# Fitting an antibody to a charged surface on a thiamine-binding domain

How does an antibody grip a surface with many charges and few hydrophobic handles? On this thiamine-binding protein domain-containing protein, from the Cyanobacteriota/Melainabacteria group, a loop carrying histidine and proline lies among acidic and basic side chains. Any polar group that a binder covers gives up water and needs a partner in return.

Target sequence: MATAEIAIIPMGTGSTSTSDFIAEADRVLLSHPEVKNKLTGMGTELECSDIDTLFEVLKEMHQKSFTKGAQRMYTVIKIDDRRDKESTLESKVTSLEKKLA

Starting antibody Fv: VH: EVQLQQSGAELVRPGALVKLSCKASGFNIEYNAIHWVKQRPEQGLELIGWIVRYREKDIYDPKFQDKASITADTSSNTAYLQLSSLTSEDTAVYYCARHKRASLAYWGQGTTLTVSS VL: DIKMTQSPSSMSASLGESVTITCKASRDISTRLSWYQQKPWKSPKTLIYYSDKLADGVPSRFSGSGSGQDYSLTISSLESDDTATYYCLQSEYQLGTFGSGTKLELK

Predicted structure:
């Protein structure tokens, strides 16, 4: 399993509203039901068993966000591809919670 | 090599219940979306719904929500389509398919279901 | 509630000709459209994904195009093996919606 987080920040739109751009990008996930996802206050978290699919979805999310009229997109992507142990979005939180207990 | 092997043809009476299977090889069904598609004789393709086991998520077309139940067994790497209260309108070929690249990339060979009095 | 209007419903063509099949969506589907070939008595086979990307092992005489609401499948240099029914599928809106199909017969 590989995990990622993507944050999409449209620039130069003349508006402080970003929700339309984020919503358009997140619609990509409706076309990829195998990708587990969670919206957070800081971005969209993704989990997929196939790293190639994960990069494809990330690319599509970035590209689709332009359809709402931005000419510049600042996108932050974090990827964790761990191959020595199974790691999921949930197991990362669970492991940390155990250590904090 | 990715393969989806479906169960054999079924002949059943109206009102019965049937469970069709789709065994996957070459990939782990747990982490993949499996779709079920209906095709009545000389008709087009209708999407029934899909399951993604590790997301614990299944989605149905409203037309099939009271007719179909989609499940998956990770230990046998097999998806199932259960159809209840069968009528002649359920006579069709049923396909399972693996989703990839926003498409149904790999298809099973189909299972013919005949509902006959 | 996406309607997919596929045209024509059937057609005949000669070997070596080029044909075009269309799908129109009732809303913008942002290139989330795939094309399938189903030969008589066989399961469907994926031809095109993302409107214009060839699936693995599909001959280059198949091509897709389109954006927004309007999409096309073109089959150039028709061969006898191309006798089949062709379907489009939109995947922008859940659950997905198939077109009604286009039956292609070679003369």

All structures and binding effects here come from computation, not experiment. Antibody residues carry H: or L: for the heavy or light chain and are numbered sequentially along each, while target residues have no prefix. Each design mutates the best one so far, the incumbent, and is compared with it.

## CDR-H1 and CDR-L1

H:Y31H replaces a tyrosine that rests against M1 and S49 and hydrogen-bonds to E86. The mutation is predicted to be damaging. Histidine keeps the first two contacts but loses the bond, probably because it is too short.

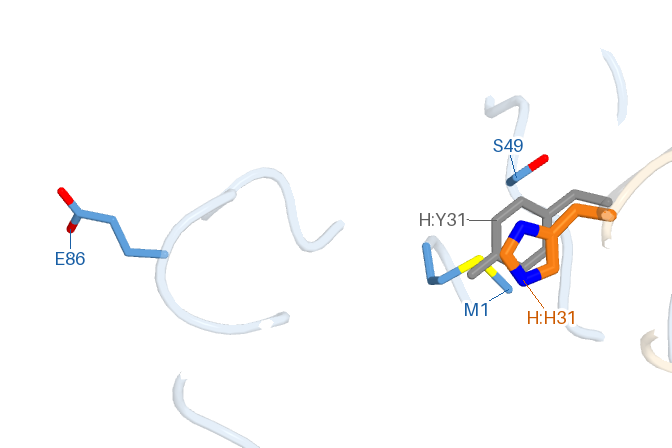
H:Y31H beside M1, S49 and E86, with the old side chain gray, the new one orange and target residues blue. The close-ups each come from a single predicted structure, whose polar contacts are dashed; the text follows the consensus of the predictions, so the two can differ.

L:R32K changes an arginine that forms a salt bridge with E60 but lies near the like charge of K64. This is predicted to be advantageous and becomes the incumbent. Lysine keeps the bridge, touches S31 and avoids K64 in this model, so its smaller charged tip may fit better.

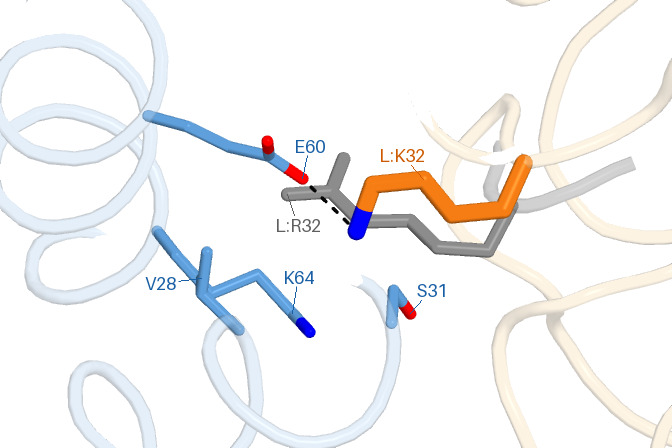
L:R32K with V28, S31, E60 and K64.

## CDR-H2 and CDR-H3

In CDR-H2, H:R55I removes an arginine that hydrogen-bonds to the P33 backbone and leans on K36. The prediction is that this damages binding. Isoleucine still meets K36 but offers neither a side-chain hydrogen bond nor a charge.

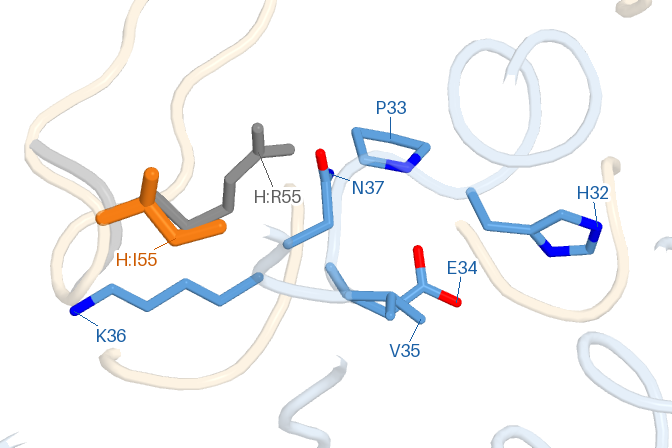
H:R55I beside the target stretch from H32 to N37.

H:R55G/R101Y replaces the same arginine and another in CDR-H3 that only grazes E56. Together they are predicted to be severely damaging. Tyrosine lies against D52, T53 and E56, but glycine makes no steady contact, and H:Y54 loses its hold on M1 and the E34 backbone. A loosened CDR-H2 is plausible, though the two effects cannot be separated.

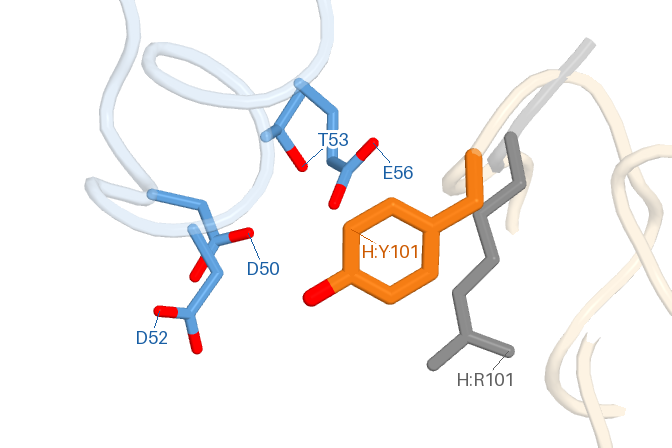
H:R101Y with D50, D52, T53 and E56.

H:R55W puts tryptophan at that contact with P33 and K36. It too is predicted to be damaging. The P33 bond survives and V35 is added, but H:Y54 loses its bonds to the E34 and K36 backbone. That one bond to P33 seems insufficient, and arginine's charge or flexibility may also matter.

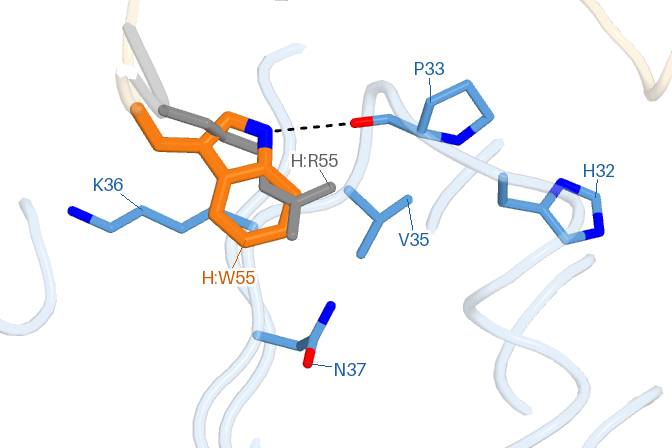
H:R55W with H32, P33, V35, K36 and N37.

H:R101H alters only the arginine that skims E56. Predicted to be advantageous, it joins L:R32K in the incumbent. Histidine hydrogen-bonds to E56, suggesting that a compact, well-placed donor serves better than a long, loosely engaged cation.

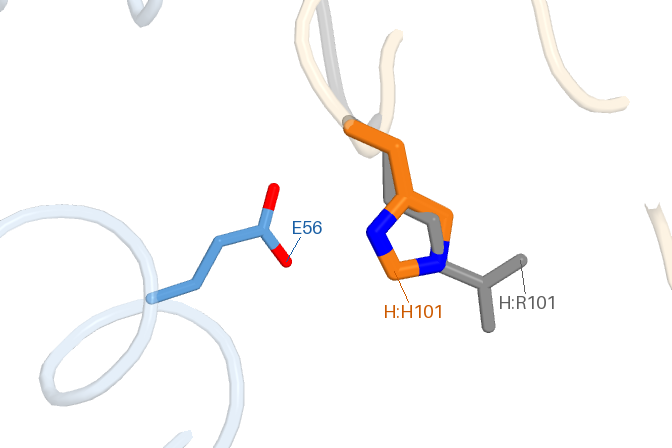
H:R101H with E56.

H:Y54L replaces a tyrosine that contacts M1, E34, K36 and E47 and hydrogen-bonds to the backbone of the last three. Heavy damage is predicted. Leucine retains only the K36 contact, apparently unable to replace either the broad ring or its hydroxyl.

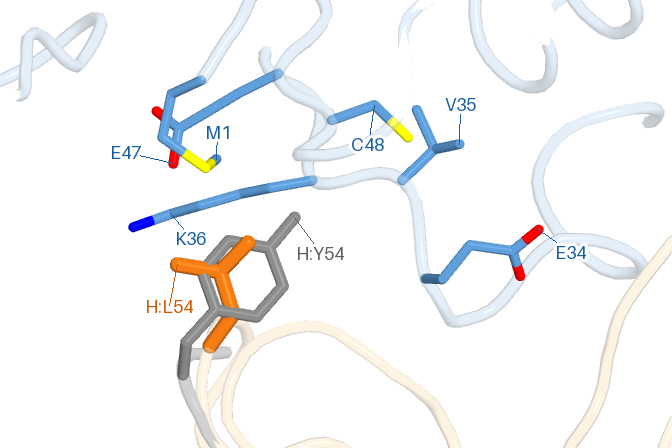
H:Y54L with M1, E34, V35, K36, E47 and C48.

## The light chain and neighboring heavy-chain loops

L:S91L/Y93W enlarges two CDR-L3 residues: a serine whose backbone bonds to S31 and a tyrosine lying against R27. The pair is predicted to be damaging. Both contacts persist, while a salt bridge between H:K100 and D50 disappears. Added bulk may shift the fit, but the local contacts do not explain the result.

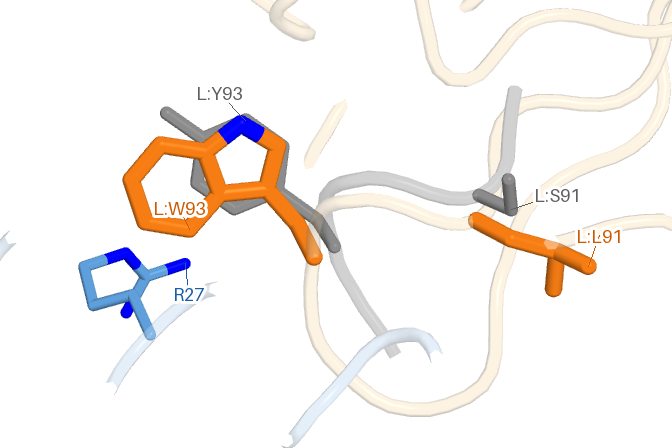
L:S91L/Y93W with R27.

L:Y50D/E92D changes a CDR-L2 tyrosine that hydrogen-bonds to H32, E56 and E60, along with a glutamate bridging R27 and K64. Damage is the predicted result. L:D50 loses those bonds and faces the negative charges of E56 and E60, while L:D92 reaches only R27. Repulsion is a likely contributor, although neither mutation is tested alone.

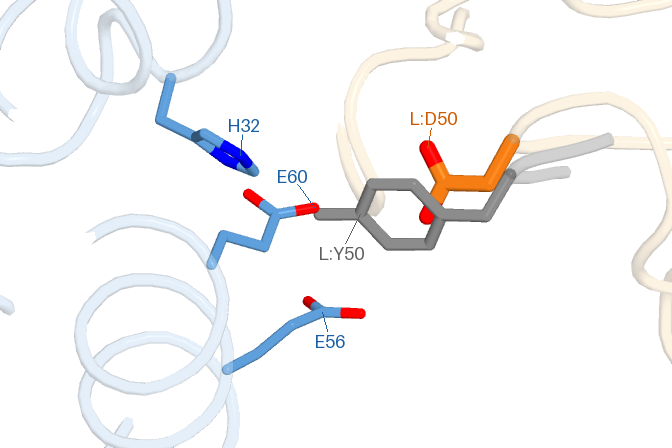
L:Y50D with H32, E56 and E60.

H:H99D/Y50R on a single chain would be ambiguous, so the prefixes matter for the design H:H99D/L:Y50R. It replaces that same light-chain tyrosine and a CDR-H3 histidine that touches P33 and bonds to E34 and the S31 backbone. It is predicted to be strongly damaging. Arginine forms a salt bridge with E60 but abandons H32 and E56, and aspartate loses both histidine bonds while bringing negative charge near E34. One new bridge apparently cannot repay these combined losses.

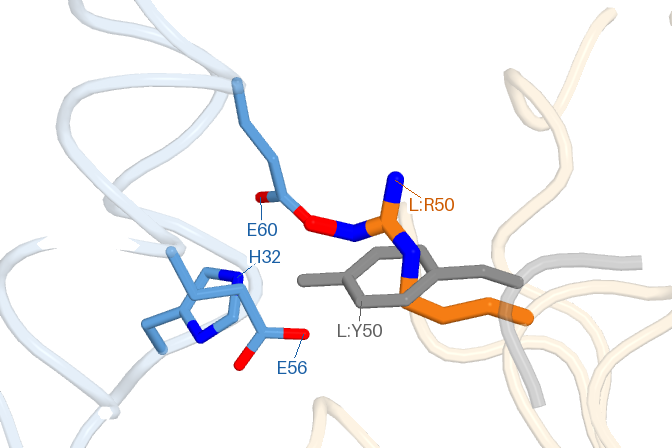
L:Y50R with H32, E56 and E60.

H:K100R swaps the lysine paired with D50 for another cation. It is predicted to be tolerated, with about the same binding, and the incumbent stays. Arginine preserves the salt bridge, so either side chain seems adequate.

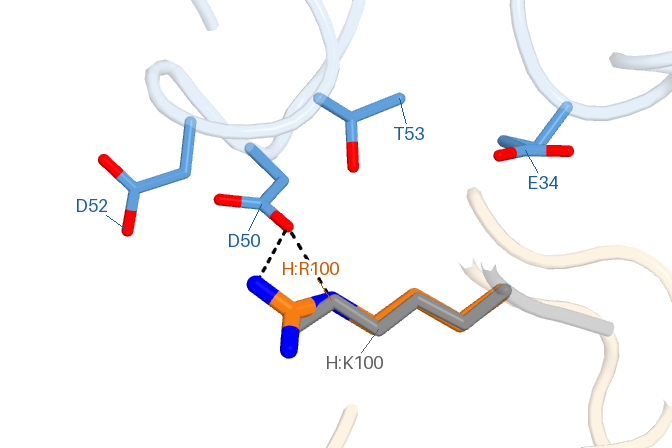
H:K100R with E34, D50, D52 and T53.

L:E92L removes the glutamate that bridges R27 and K64. This is also predicted to be tolerated, without displacing the incumbent. The bridges go, but leucine's backbone bonds to S31, and L:Y93 and L:Q94 gain contacts with L30. These may compensate, or the bridges may be worth little.

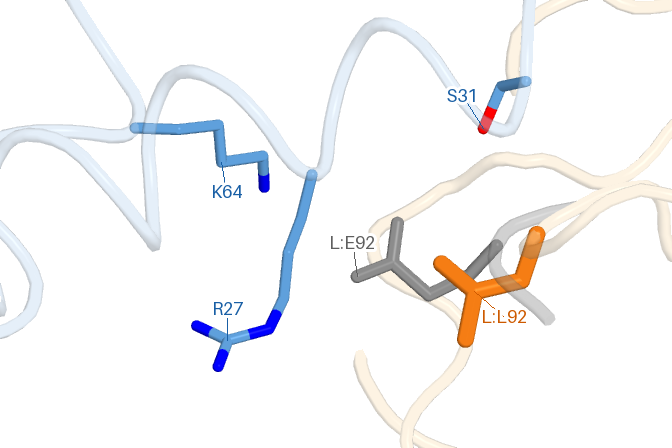
L:E92L with R27, S31 and K64.

H:V52L/L:Y50F lengthens a valine nestled against P33 and E34 and strips the hydroxyl from the tyrosine serving H32, E56 and E60. The predicted damage is large. Phenylalanine still touches both glutamates but cannot hydrogen-bond to them, and leucine keeps only P33. Unpartnered polar groups and a shifted heavy chain could both contribute.

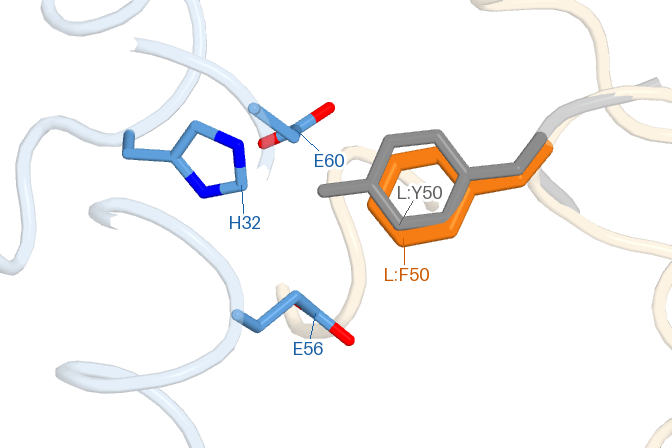
L:Y50F with H32, E56 and E60.

L:Y93T/Q94E replaces the tyrosine against R27 and a glutamine that touches L30 and bonds to its backbone. The combination is predicted to be advantageous and is carried forward as the incumbent. Both new residues merely brush L30, and L:E92 loses its bridge to R27. The contacts do not explain the gain, and neither mutation can take the credit alone.

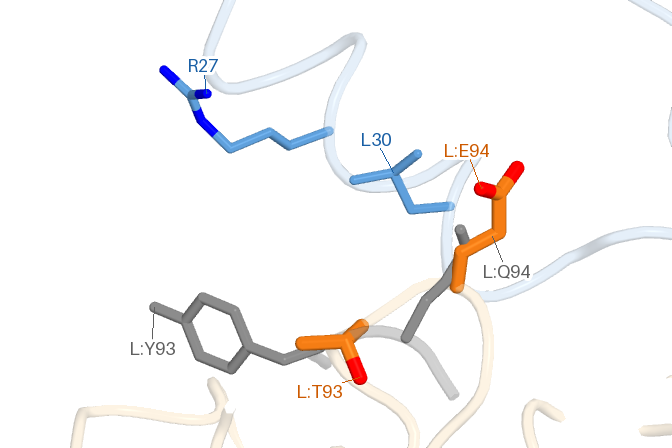
L:Y93T/Q94E with R27 and L30.

## The heavy chain around the target's H32–K36 stretch

H:Y54P substitutes proline for the tyrosine that touches M1, K36 and E47 and bonds to the target backbone. It is predicted to be severely damaging. Proline contacts only E34, and H:R55 moves off K36 toward L29 and H32. As with leucine, losing the ring and hydroxyl probably matters, and proline may also distort the loop.

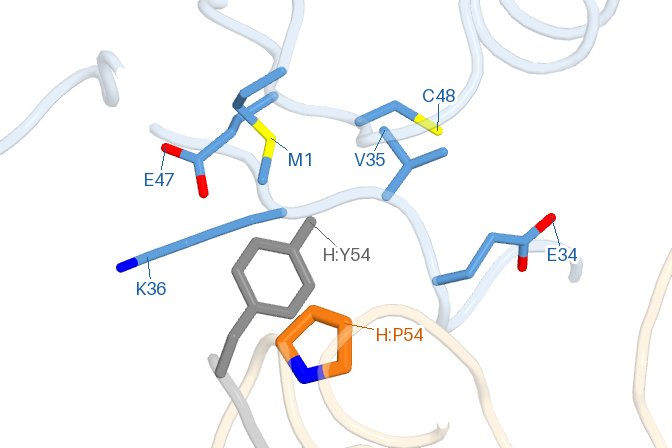
H:Y54P with M1, E34, V35, K36, E47 and C48.

H:A102Y enlarges a CDR-H3 alanine that has only faint contact with S31 and H32. A damaging effect is predicted. The new ring meets H32, E56 and E60 and bonds to E60, but L:Y50 loses its bonds to H32 and E56. The two tyrosines appear to compete for one patch.

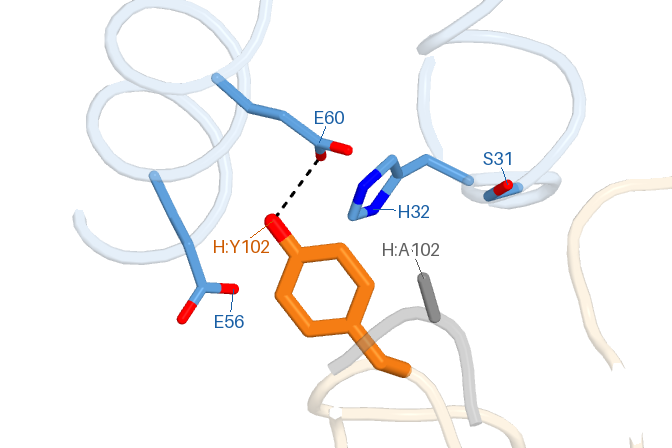
H:A102Y with S31, H32, E56 and E60.

## What this target wants

The best design combines H:R101H with L:R32K/Y93T/Q94E. It is predicted to bind far better than the starting antibody, with a confidently modelled interface.

Its sequence: VH: EVQLQQSGAELVRPGALVKLSCKASGFNIEYNAIHWVKQRPEQGLELIGWIVRYREKDIYDPKFQDKASITADTSSNTAYLQLSSLTSEDTAVYYCARHKHASLAYWGQGTTLTVSS VL: DIKMTQSPSSMSASLGESVTITCKASRDISTKLSWYQQKPWKSPKTLIYYSDKLADGVPSRFSGSGSGQDYSLTISSLESDDTATYYCLQSETELGTFGSGTKLELK

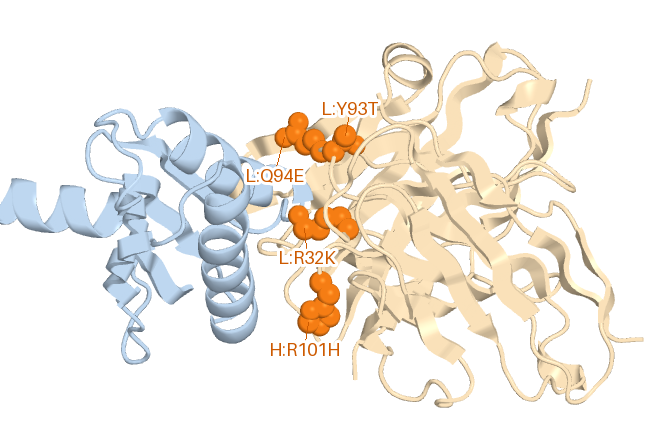
The final complex, with the target pale blue, the antibody pale orange and side chains that differ from the start as orange spheres.

The predictions favor tyrosines that combine packing with hydrogen bonding: H:Y54 along the backbone of E34, K36 and E47, and H:Y31 at E86. L:Y50 appears to play the same role at H32, E56 and E60, though it is only ever changed alongside another residue. Around P33, the favored design keeps H:A33, H:W50, H:V52 and H:H99, and arginine at H:55 outperforms the replacements tried.

The acidic patch is predicted to prefer well-placed donors and cations: histidine at H:101 for E56, lysine at L:32 for E60, and lysine or arginine at H:100 for D50. CDR-L3 allows more freedom, accepting leucine at L:92 and favoring threonine and glutamate together at L:93 and L:94.

The predictions argue against removing the tyrosine hydroxyls, placing carboxylates beside E34, E56 or E60, and adding bulk at H:102 or at L:91 and L:93 together. A new contact is unlikely to help if it displaces an established hydrogen-bond network.